# Substitutions in a minibinder against a Hint domain protein

The target is a Hedgehog/Intein (Hint) domain-containing protein from Rhodobacterales.

Target sequence: MTIHAKVTAANSTAGLDHGLAIGTPVLSSEGMMPVEYLHPGDRIITRQGARKLIAIELTVVQNARVVRIAHGVLGKDRPAEDMIVTPDQPILIRDWRAKAMTGAEVALIAAAYLVDGEYIRAEVVPELRLYSLRFEEDVVIYAGDLELFCTTAPVAA

Starting binder sequence: SKFMELAEKIIELFKELMKEETFKDIIKYGEEWKKEKDYPFLYIFILFMFMLIANQMKKDEKEGKEFVSEENKKKFKELKELYEELKAVYHQ

Predicted starting complex, target first:
Amino acid sequence: MTIHAKVTAANSTAGLDHGLAIGTPVLSSEGMMPVEYLHPGDRIITRQGARKLIAIELTVVQNARVVRIAHGVLGKDRPAEDMIVTPDQPILIRDWRAKAMTGAEVALIAAAYLVDGEYIRAEVVPELRLYSLRFEEDVVIYAGDLELFCTTAPVAA
Amino acid sequence: SKFMELAEKIIELFKELMKEETFKDIIKYGEEWKKEKDYPFLYIFILFMFMLIANQMKKDEKEGKEFVSEENKKKFKELKELYEELKAVYHQ
């Protein structure tokens, strides 16, 4: 399915801005923490179990393209509040959209492919502070009550 | 209602444009929300499915695939007109 191939290509973040926007709550062993409060060594709750945060890097992007996801559009309290992600951020989708796009009950789908124009919208913001989380392996973290894919692959070195 | 009349026509066009087996189960969600008169979920469903079809048509056109036939282009034009009208009705 061509839609599934798009999701696969989105797992490659080469040359694109990625990371979590400042203020994004991330589930850690110590509870939900804004991403900017995390430090290397913190244990982050992932679908694969608790994993150690190896590195965290801040990138500031001017006139950044983002996707805004309305409160609850992806399920009850998913996200718990309106949330901003980068267009290439893969999100684990467990509702009818996954089957519609990929034929599978569950799929990683880049946020840009979820845009509907009203509840999931592409926007440009004047400034975006992005926190890139790195782990020893690819993981799915819980951020804003969404399941977000984090890759170990470096962004253009 | 006008919204439901438009939604019914739109779903029929979805069926005509999305013949692959992977979409048959998904169309059932739209039919169920239509039957239950769940307007918000039906509307979200229509928004998303329209964007899916539009993106697929654009991709296939760029690749020069014969799937983008004159018949399908005509159906998509009709779909877009109904879609825009449905959005206007929903937000009135």

Every structure and binding effect described here is computed, not measured.

## 1. F48M

Problem: What happens when methionine replaces F48, in helix 3 of the starting binder?

Solution: Predicted affinity falls. The phenylalanine rests against target W96, R97, M101 and L114, whereas the mutant cannot be placed confidently. Methionine is also hydrophobic, so the site probably favors a broad, rigid ring. The starting sequence remains the working design.

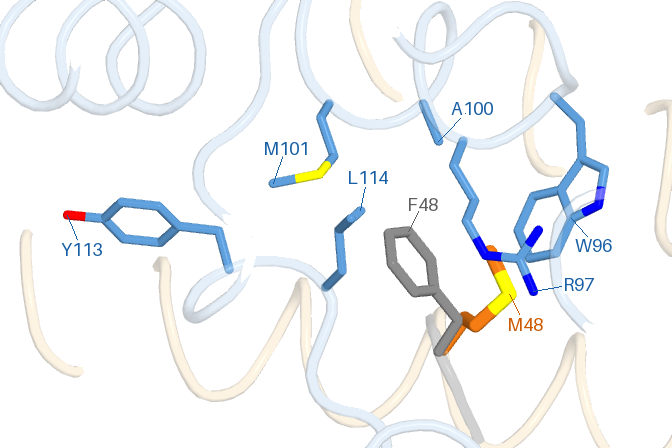
F48M overlaid on the earlier pose, with the old side chain gray, the new one orange and target residues, including W96, R97, M101 and L114, blue. Here and below, any dashes link polar atoms that lie close in one sampled model; some don't hold up in repeat predictions, and the text doesn't count them.

## 2. F48S

Problem: How does a small polar residue fare at the same position?

Solution: F48S is a poorer predicted binder and is discarded. No reliable binding mode emerges. Serine presumably leaves the nonpolar surfaces of target W96, M101 and L114 uncovered, and its hydroxyl is costly to bury without a partner.

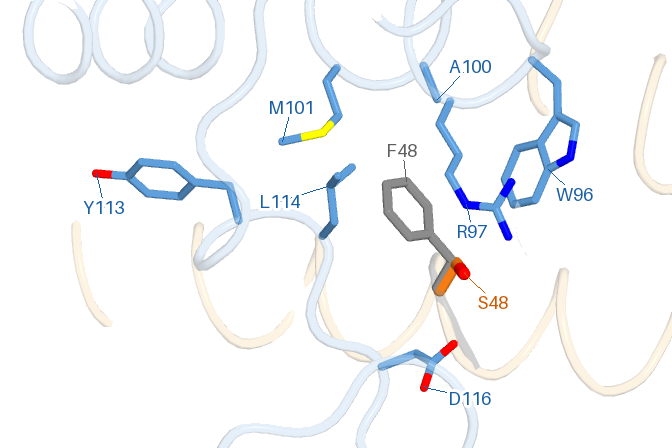
F48S on the earlier pose, among target W96, R97, M101 and L114.

## 3. F23M

Problem: What does exchanging phenylalanine for methionine do in binder helix 2?

Solution: F23M outperforms in silico and becomes the working design. F23 only grazes target A100, and M23 has no persistent contact here. Elsewhere, binder I26 and M49 gain packing against target W96, suggesting that the flexible side chain lets its neighbors settle closer.

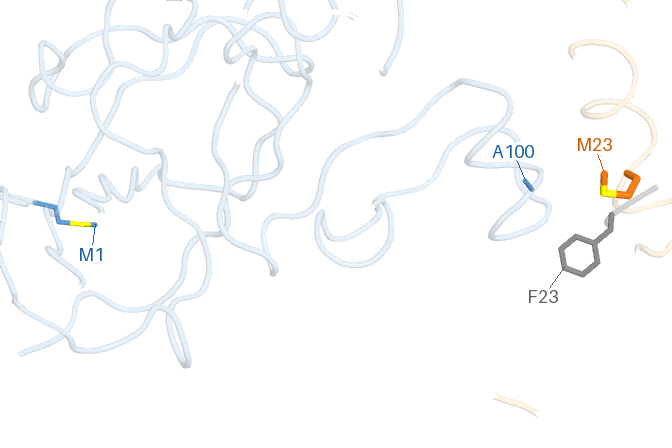
F23M with target M1 and A100.

## 4. D25K/F48P/M51E

Problem: What follows from reversing a charge in helix 2 while placing proline and glutamate in helix 3?

Solution: The combination is predicted to be strongly deleterious and is dropped. In the working design, D25 forms a salt bridge with target K99, F48 packs beside target W96, and M51 lies against target D116. The mutant has no dependable pose. Both new charges could be repelled, and proline could distort the helix, but their effects cannot be separated.

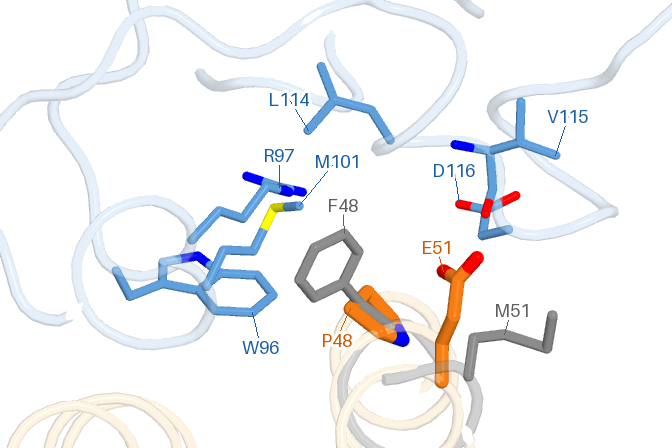
F48P/M51E on the earlier pose, near target W96, M101, L114 and D116.

## 5. L13I/L47R/M57F

Problem: How does the binder respond to arginine in helix 3, together with hydrophobic swaps in helices 1 and 3?

Solution: Predicted affinity falls sharply, so the working design stands. Binder L47 packs against target D116, E118 and Y119, while binder L13 and M57 make no lasting target contact. Arginine might seem suited to those acidic neighbors, yet the mutant's placement is uncertain. It may fit poorly, or the other substitutions may disturb the binder's fold.

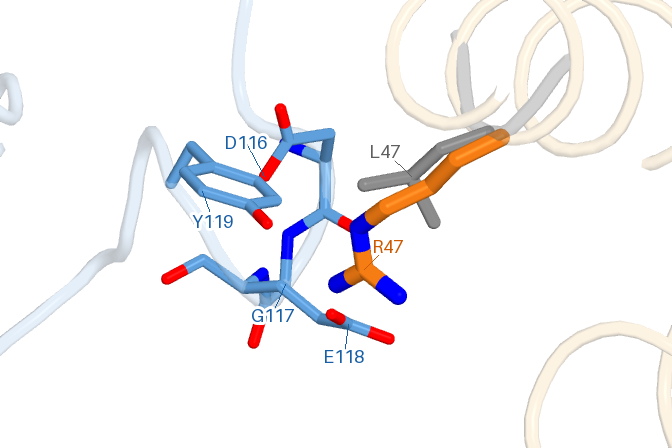
L47R superimposed on the earlier pose beside target D116, E118 and Y119.

## 6. D25K/L47K/M49S

Problem: What is the effect of lysines in helices 2 and 3, combined with serine at binder position 49?

Solution: This mutant is a far poorer predicted binder and is not kept. It alters the residues that meet target K99 (D25), target D116, E118 and Y119 (L47), and target W96 (M49), and no convincing complex forms in the model. Losing a salt bridge along with nonpolar packing is a plausible cause, though no substitution is isolated.

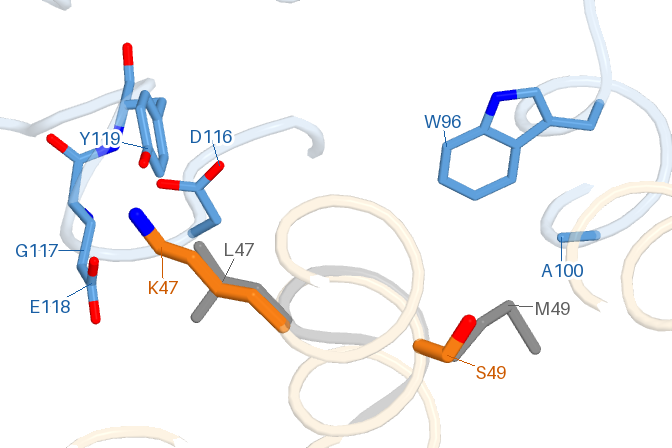
L47K/M49S on the earlier pose, with target W96, D116, E118 and Y119.

## 7. Y43P

Problem: What happens when proline replaces Y43 in binder helix 3?

Solution: The mutant underperforms badly in silico, and tyrosine stays. Y43 hydrogen-bonds to target E118 and packs against target E118 and Y119. With proline, the binding mode is unresolved. Proline lacks both the aromatic ring and the hydroxyl, and it may also strain the backbone.

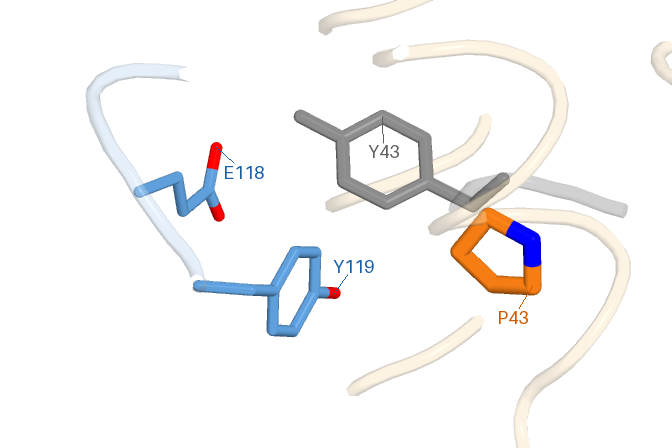
Y43P beside target E118 and Y119.

## 8. L47A

Problem: What does trimming binder L47 to alanine do on its own?

Solution: In this working design, L47A is predicted to be highly deleterious and is not adopted. Leucine reaches target D116, E118 and Y119, and the mutant yields no trustworthy pose. A methyl group seems to offer too little packing against that loop, given the rest of the present sequence.

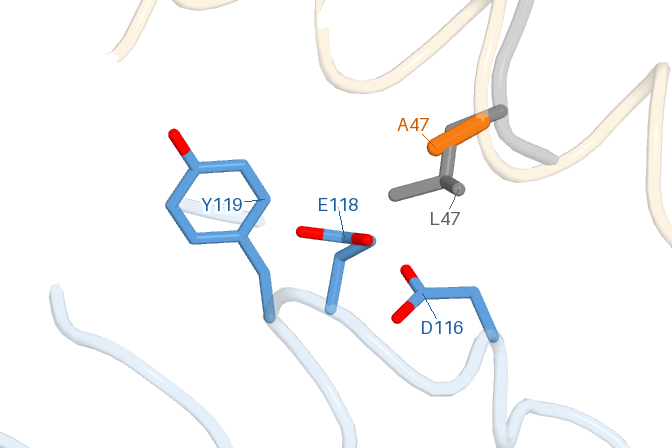
L47A facing target D116, E118 and Y119.

## 9. L47R/M51F/L52A

Problem: How does helix 3 fare with an added charge, an added ring and a shortened side chain?

Solution: Predicted affinity falls steeply, and nothing is carried forward. Beforehand, binder L47 and M51 lie along the target loop containing D116, and binder L52 meets target A100 and M101. The mutant's contacts cannot be assigned reliably. L47R also appears in mutant 5, which makes it a suspect, but other substitutions accompany it both times.

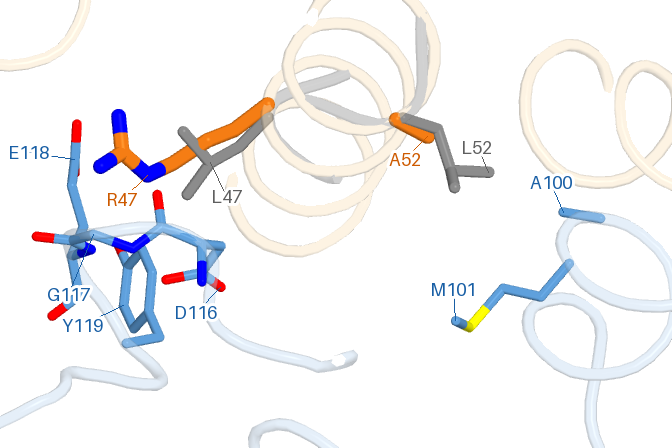
L47R/L52A laid over the earlier pose, with target A100, M101, D116 and E118.

## 10. I26V

Problem: What comes of removing a single carbon from I26 in binder helix 2?

Solution: Predicted affinity rises, and I26V joins the working design. Valine keeps the packing against target K99 and A100 but no longer reaches target W96, while binder L52 loses touch with target M101. These losses do not explain the gain.

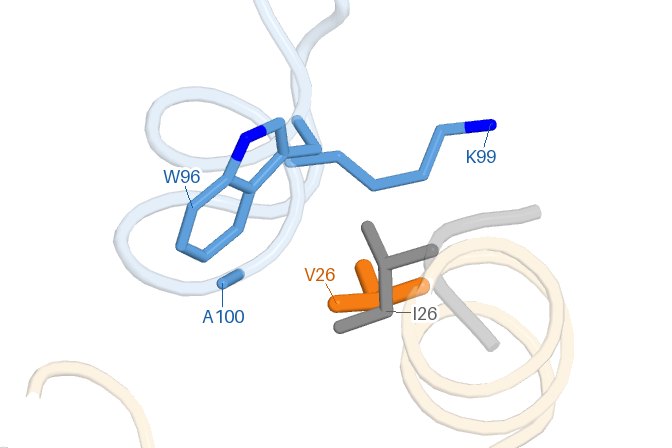
I26V near target W96, K99 and A100.

## 11. M51Q

Problem: What changes when polar glutamine replaces M51 in binder helix 3?

Solution: The substitution is predicted to be neutral, so the working design keeps methionine. M51 now only brushes target V115 and D116, and Q51 brushes V115 alone. Such light contact may explain the tolerance. Binder M18 and L52 gain packing against target I3, and binder E20 against target T2, without a net benefit.

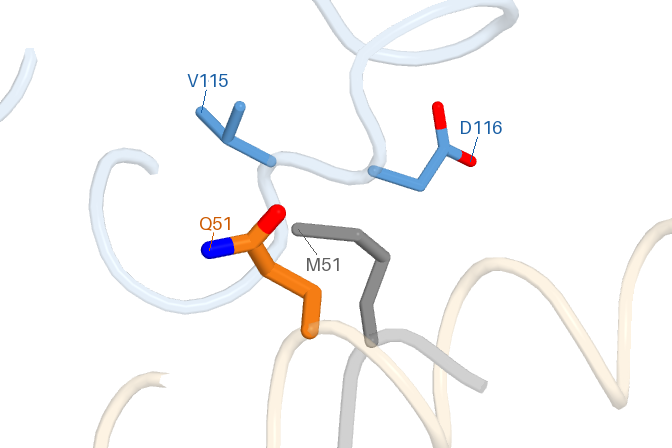
M51Q beside target V115 and D116.

## 12. Y43P

Problem: How does proline at binder position 43 behave with V26 in place?

Solution: It again gives a much poorer predicted binder and is rejected. The tyrosine's hydrogen bond to target E118 and its packing against target E118 and Y119 give way to an uncertain pose. The change in helix 2 apparently does nothing to compensate.

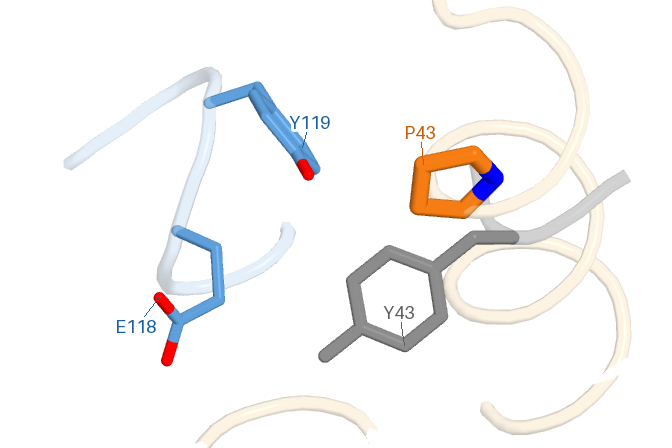
Y43P with target E118 and Y119.

## 13. F48A

Problem: What happens when binder F48 is cut back to alanine?

Solution: Predicted affinity falls a long way, and F48 is retained. Without the ring against target W96, R97, M101 and L114, the binder has no well-defined placement. Together with the methionine and serine mutants, this suggests that both bulk and shape matter here.

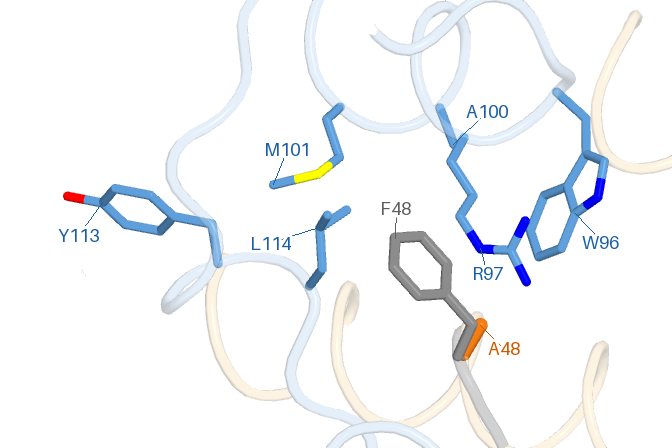
F48A on the earlier pose, amid target W96, R97, M101 and L114.

## 14. E20S/M51Q/D60A

Problem: What if M51Q is combined with removing acidic side chains from a binder loop and helix 3?

Solution: The set is predicted to be beneficial, and all three substitutions enter the working design. Q51 again just skims target V115, and binder positions 20 and 60 have no stable target contact before or after. Since M51Q alone is neutral, the gain probably involves E20S, D60A or the combination. The contacts do not reveal how.

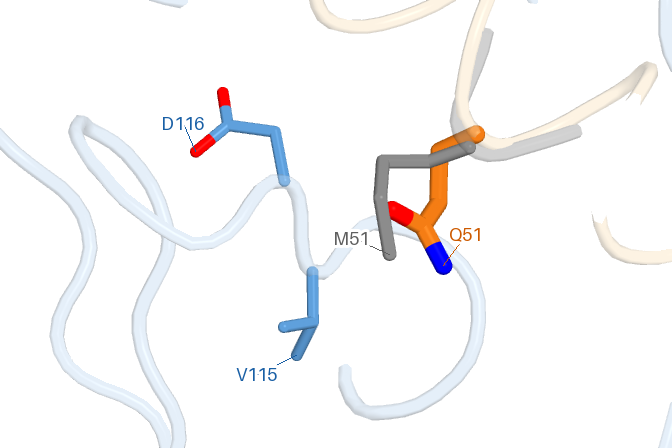
M51Q next to target V115 and D116.

## 15. K9Q/Y43P/E85Q

Problem: How does Y43P fare alongside glutamines in binder helices 1 and 4?

Solution: The mutant greatly underperforms in silico and is set aside. Binder K9 and E85 have no regular target partners, whereas Y43 engages target E118 and Y119. The complex once more becomes uncertain. Y43P is the likely cause, since it has the same effect alone.

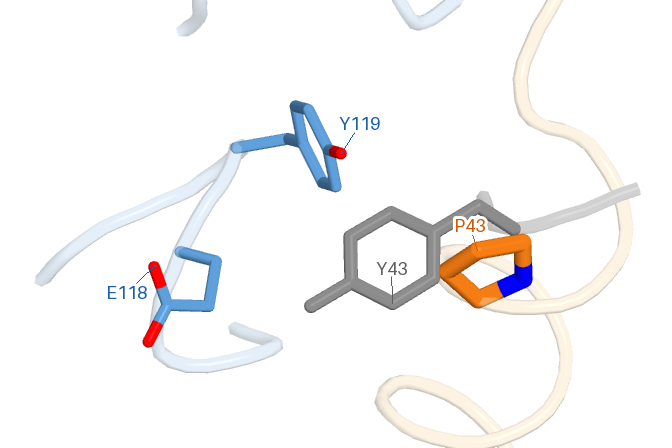
Y43P shown against target E118 and Y119.

## 16. F14M/F41E/L47A

Problem: What results from pairing L47A with replacement of phenylalanines in binder helices 1 and 3?

Solution: This mutant is a better predicted binder and becomes the working design. A47 packs against target E118, giving up leucine's contacts with target D116 and Y119. Meanwhile, binder Q51 gains packing against target D116, and binder M49 against target W96. Neither binder position 14 nor 41 touches the target consistently, before or after.

The contrast with mutant 8 shows that context matters. The accompanying substitutions, or those adopted in between, may let helix 3 settle differently around a small residue. No single substitution can take the credit.

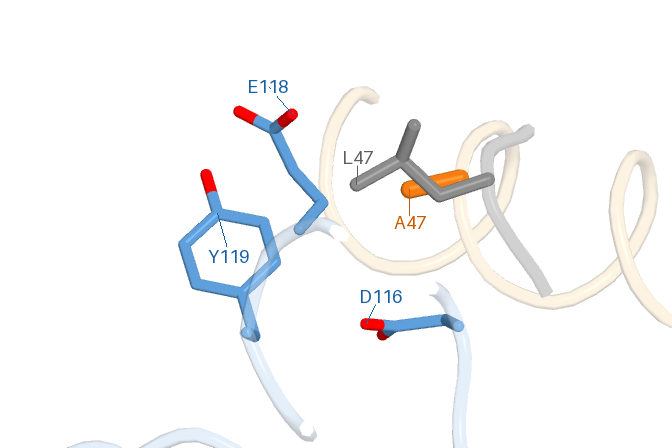
L47A alongside target D116, E118 and Y119.

## 17. I44Y

Problem: What does a large aromatic side chain do in place of I44 in binder helix 3?

Solution: I44Y is predicted to be severely deleterious, so isoleucine remains. I44 sits against target V73 and Y119. Tyrosine keeps both and also reaches target W96 and R97, so lost contacts are not the explanation. The ring may crowd the site or bury its hydroxyl unfavorably.

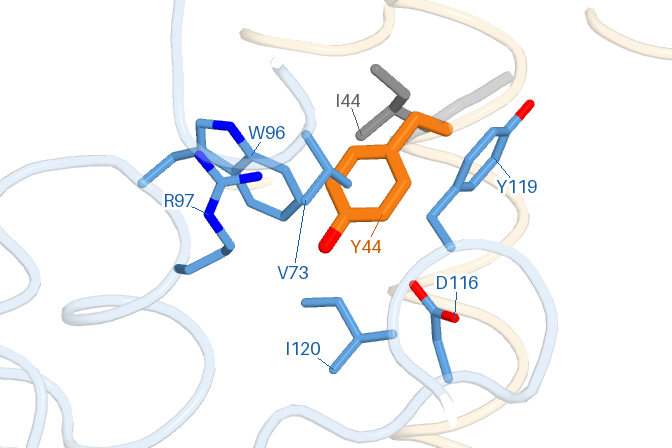
I44Y among target V73, W96, R97 and Y119.

## 18. Y29G/F45W/K87E

Problem: What follows from glycine in helix 2, a larger ring in helix 3 and a charge reversal in helix 4?

Solution: Predicted affinity falls heavily, leaving the working design unchanged. Binder Y29 and F45 both lean on target W96, and binder K87 lightly touches target E118. The mutant cannot be positioned with confidence. Glycine may loosen its helix, tryptophan may be too large, and glutamate may repel target E118; any of these could contribute.

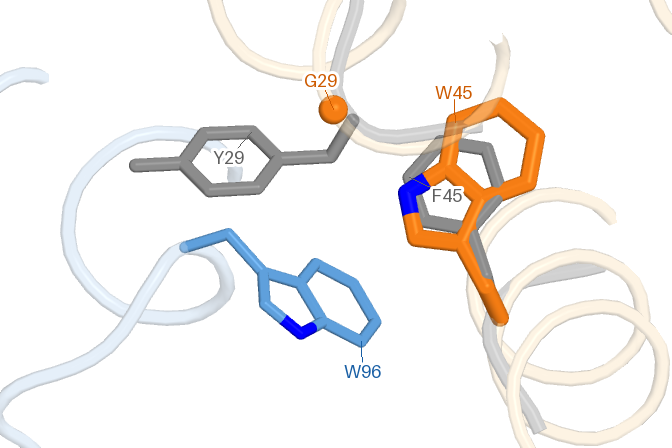
F45W/Y29G on the earlier pose, around target W96.

## The resulting design and what the target favors

The best design is mutant 16, which carries F14M/E20S/F23M/I26V/F41E/L47A/M51Q/D60A relative to the start. It is a far better predicted binder than the starting design, and its interface is modelled with confidence.

Final binder sequence: SKFMELAEKIIELMKELMKSETMKDVIKYGEEWKKEKDYPELYIFIAFMFQLIANQMKKAEKEGKEFVSEENKKKFKELKELYEELKAVYHQ

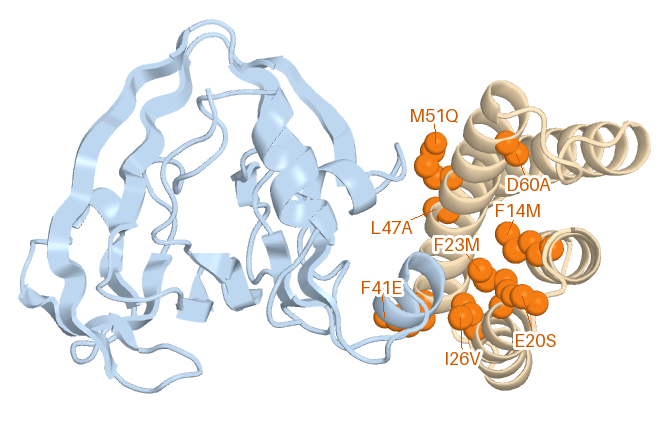
The whole final complex, with the target pale blue, the binder pale orange and side chains that differ from the start as orange spheres.

The predictions favor a nonpolar, largely aromatic surface around target W96. Binder position 48 does best as phenylalanine, packed against target W96, R97, M101 and L114, with binder Y29, W33, F45 and M49 also surrounding W96. Nearby, binder T22, M23, V26 and L52 cover target K99 and A100, and valine is preferred to isoleucine at position 26.

Along the target loop from D116 to Y119, the predictions favor keeping binder Y43, which hydrogen-bonds to target E118, as does binder H91. At binder position 44, branched aliphatic isoleucine suits target V73 and Y119 much better than tyrosine. Binder position 51 accepts methionine or glutamine, while position 47 takes leucine or, in the final sequence context, alanine.

The predictions argue against shrinking binder F48, putting proline at 43 or putting tyrosine at 44. Positive charge at 47 and loss of the binder's D25 salt bridge also look unfavorable, though both occur only alongside other substitutions. Added contacts need not raise predicted affinity, and each substitution is best judged in the sequence that will carry it.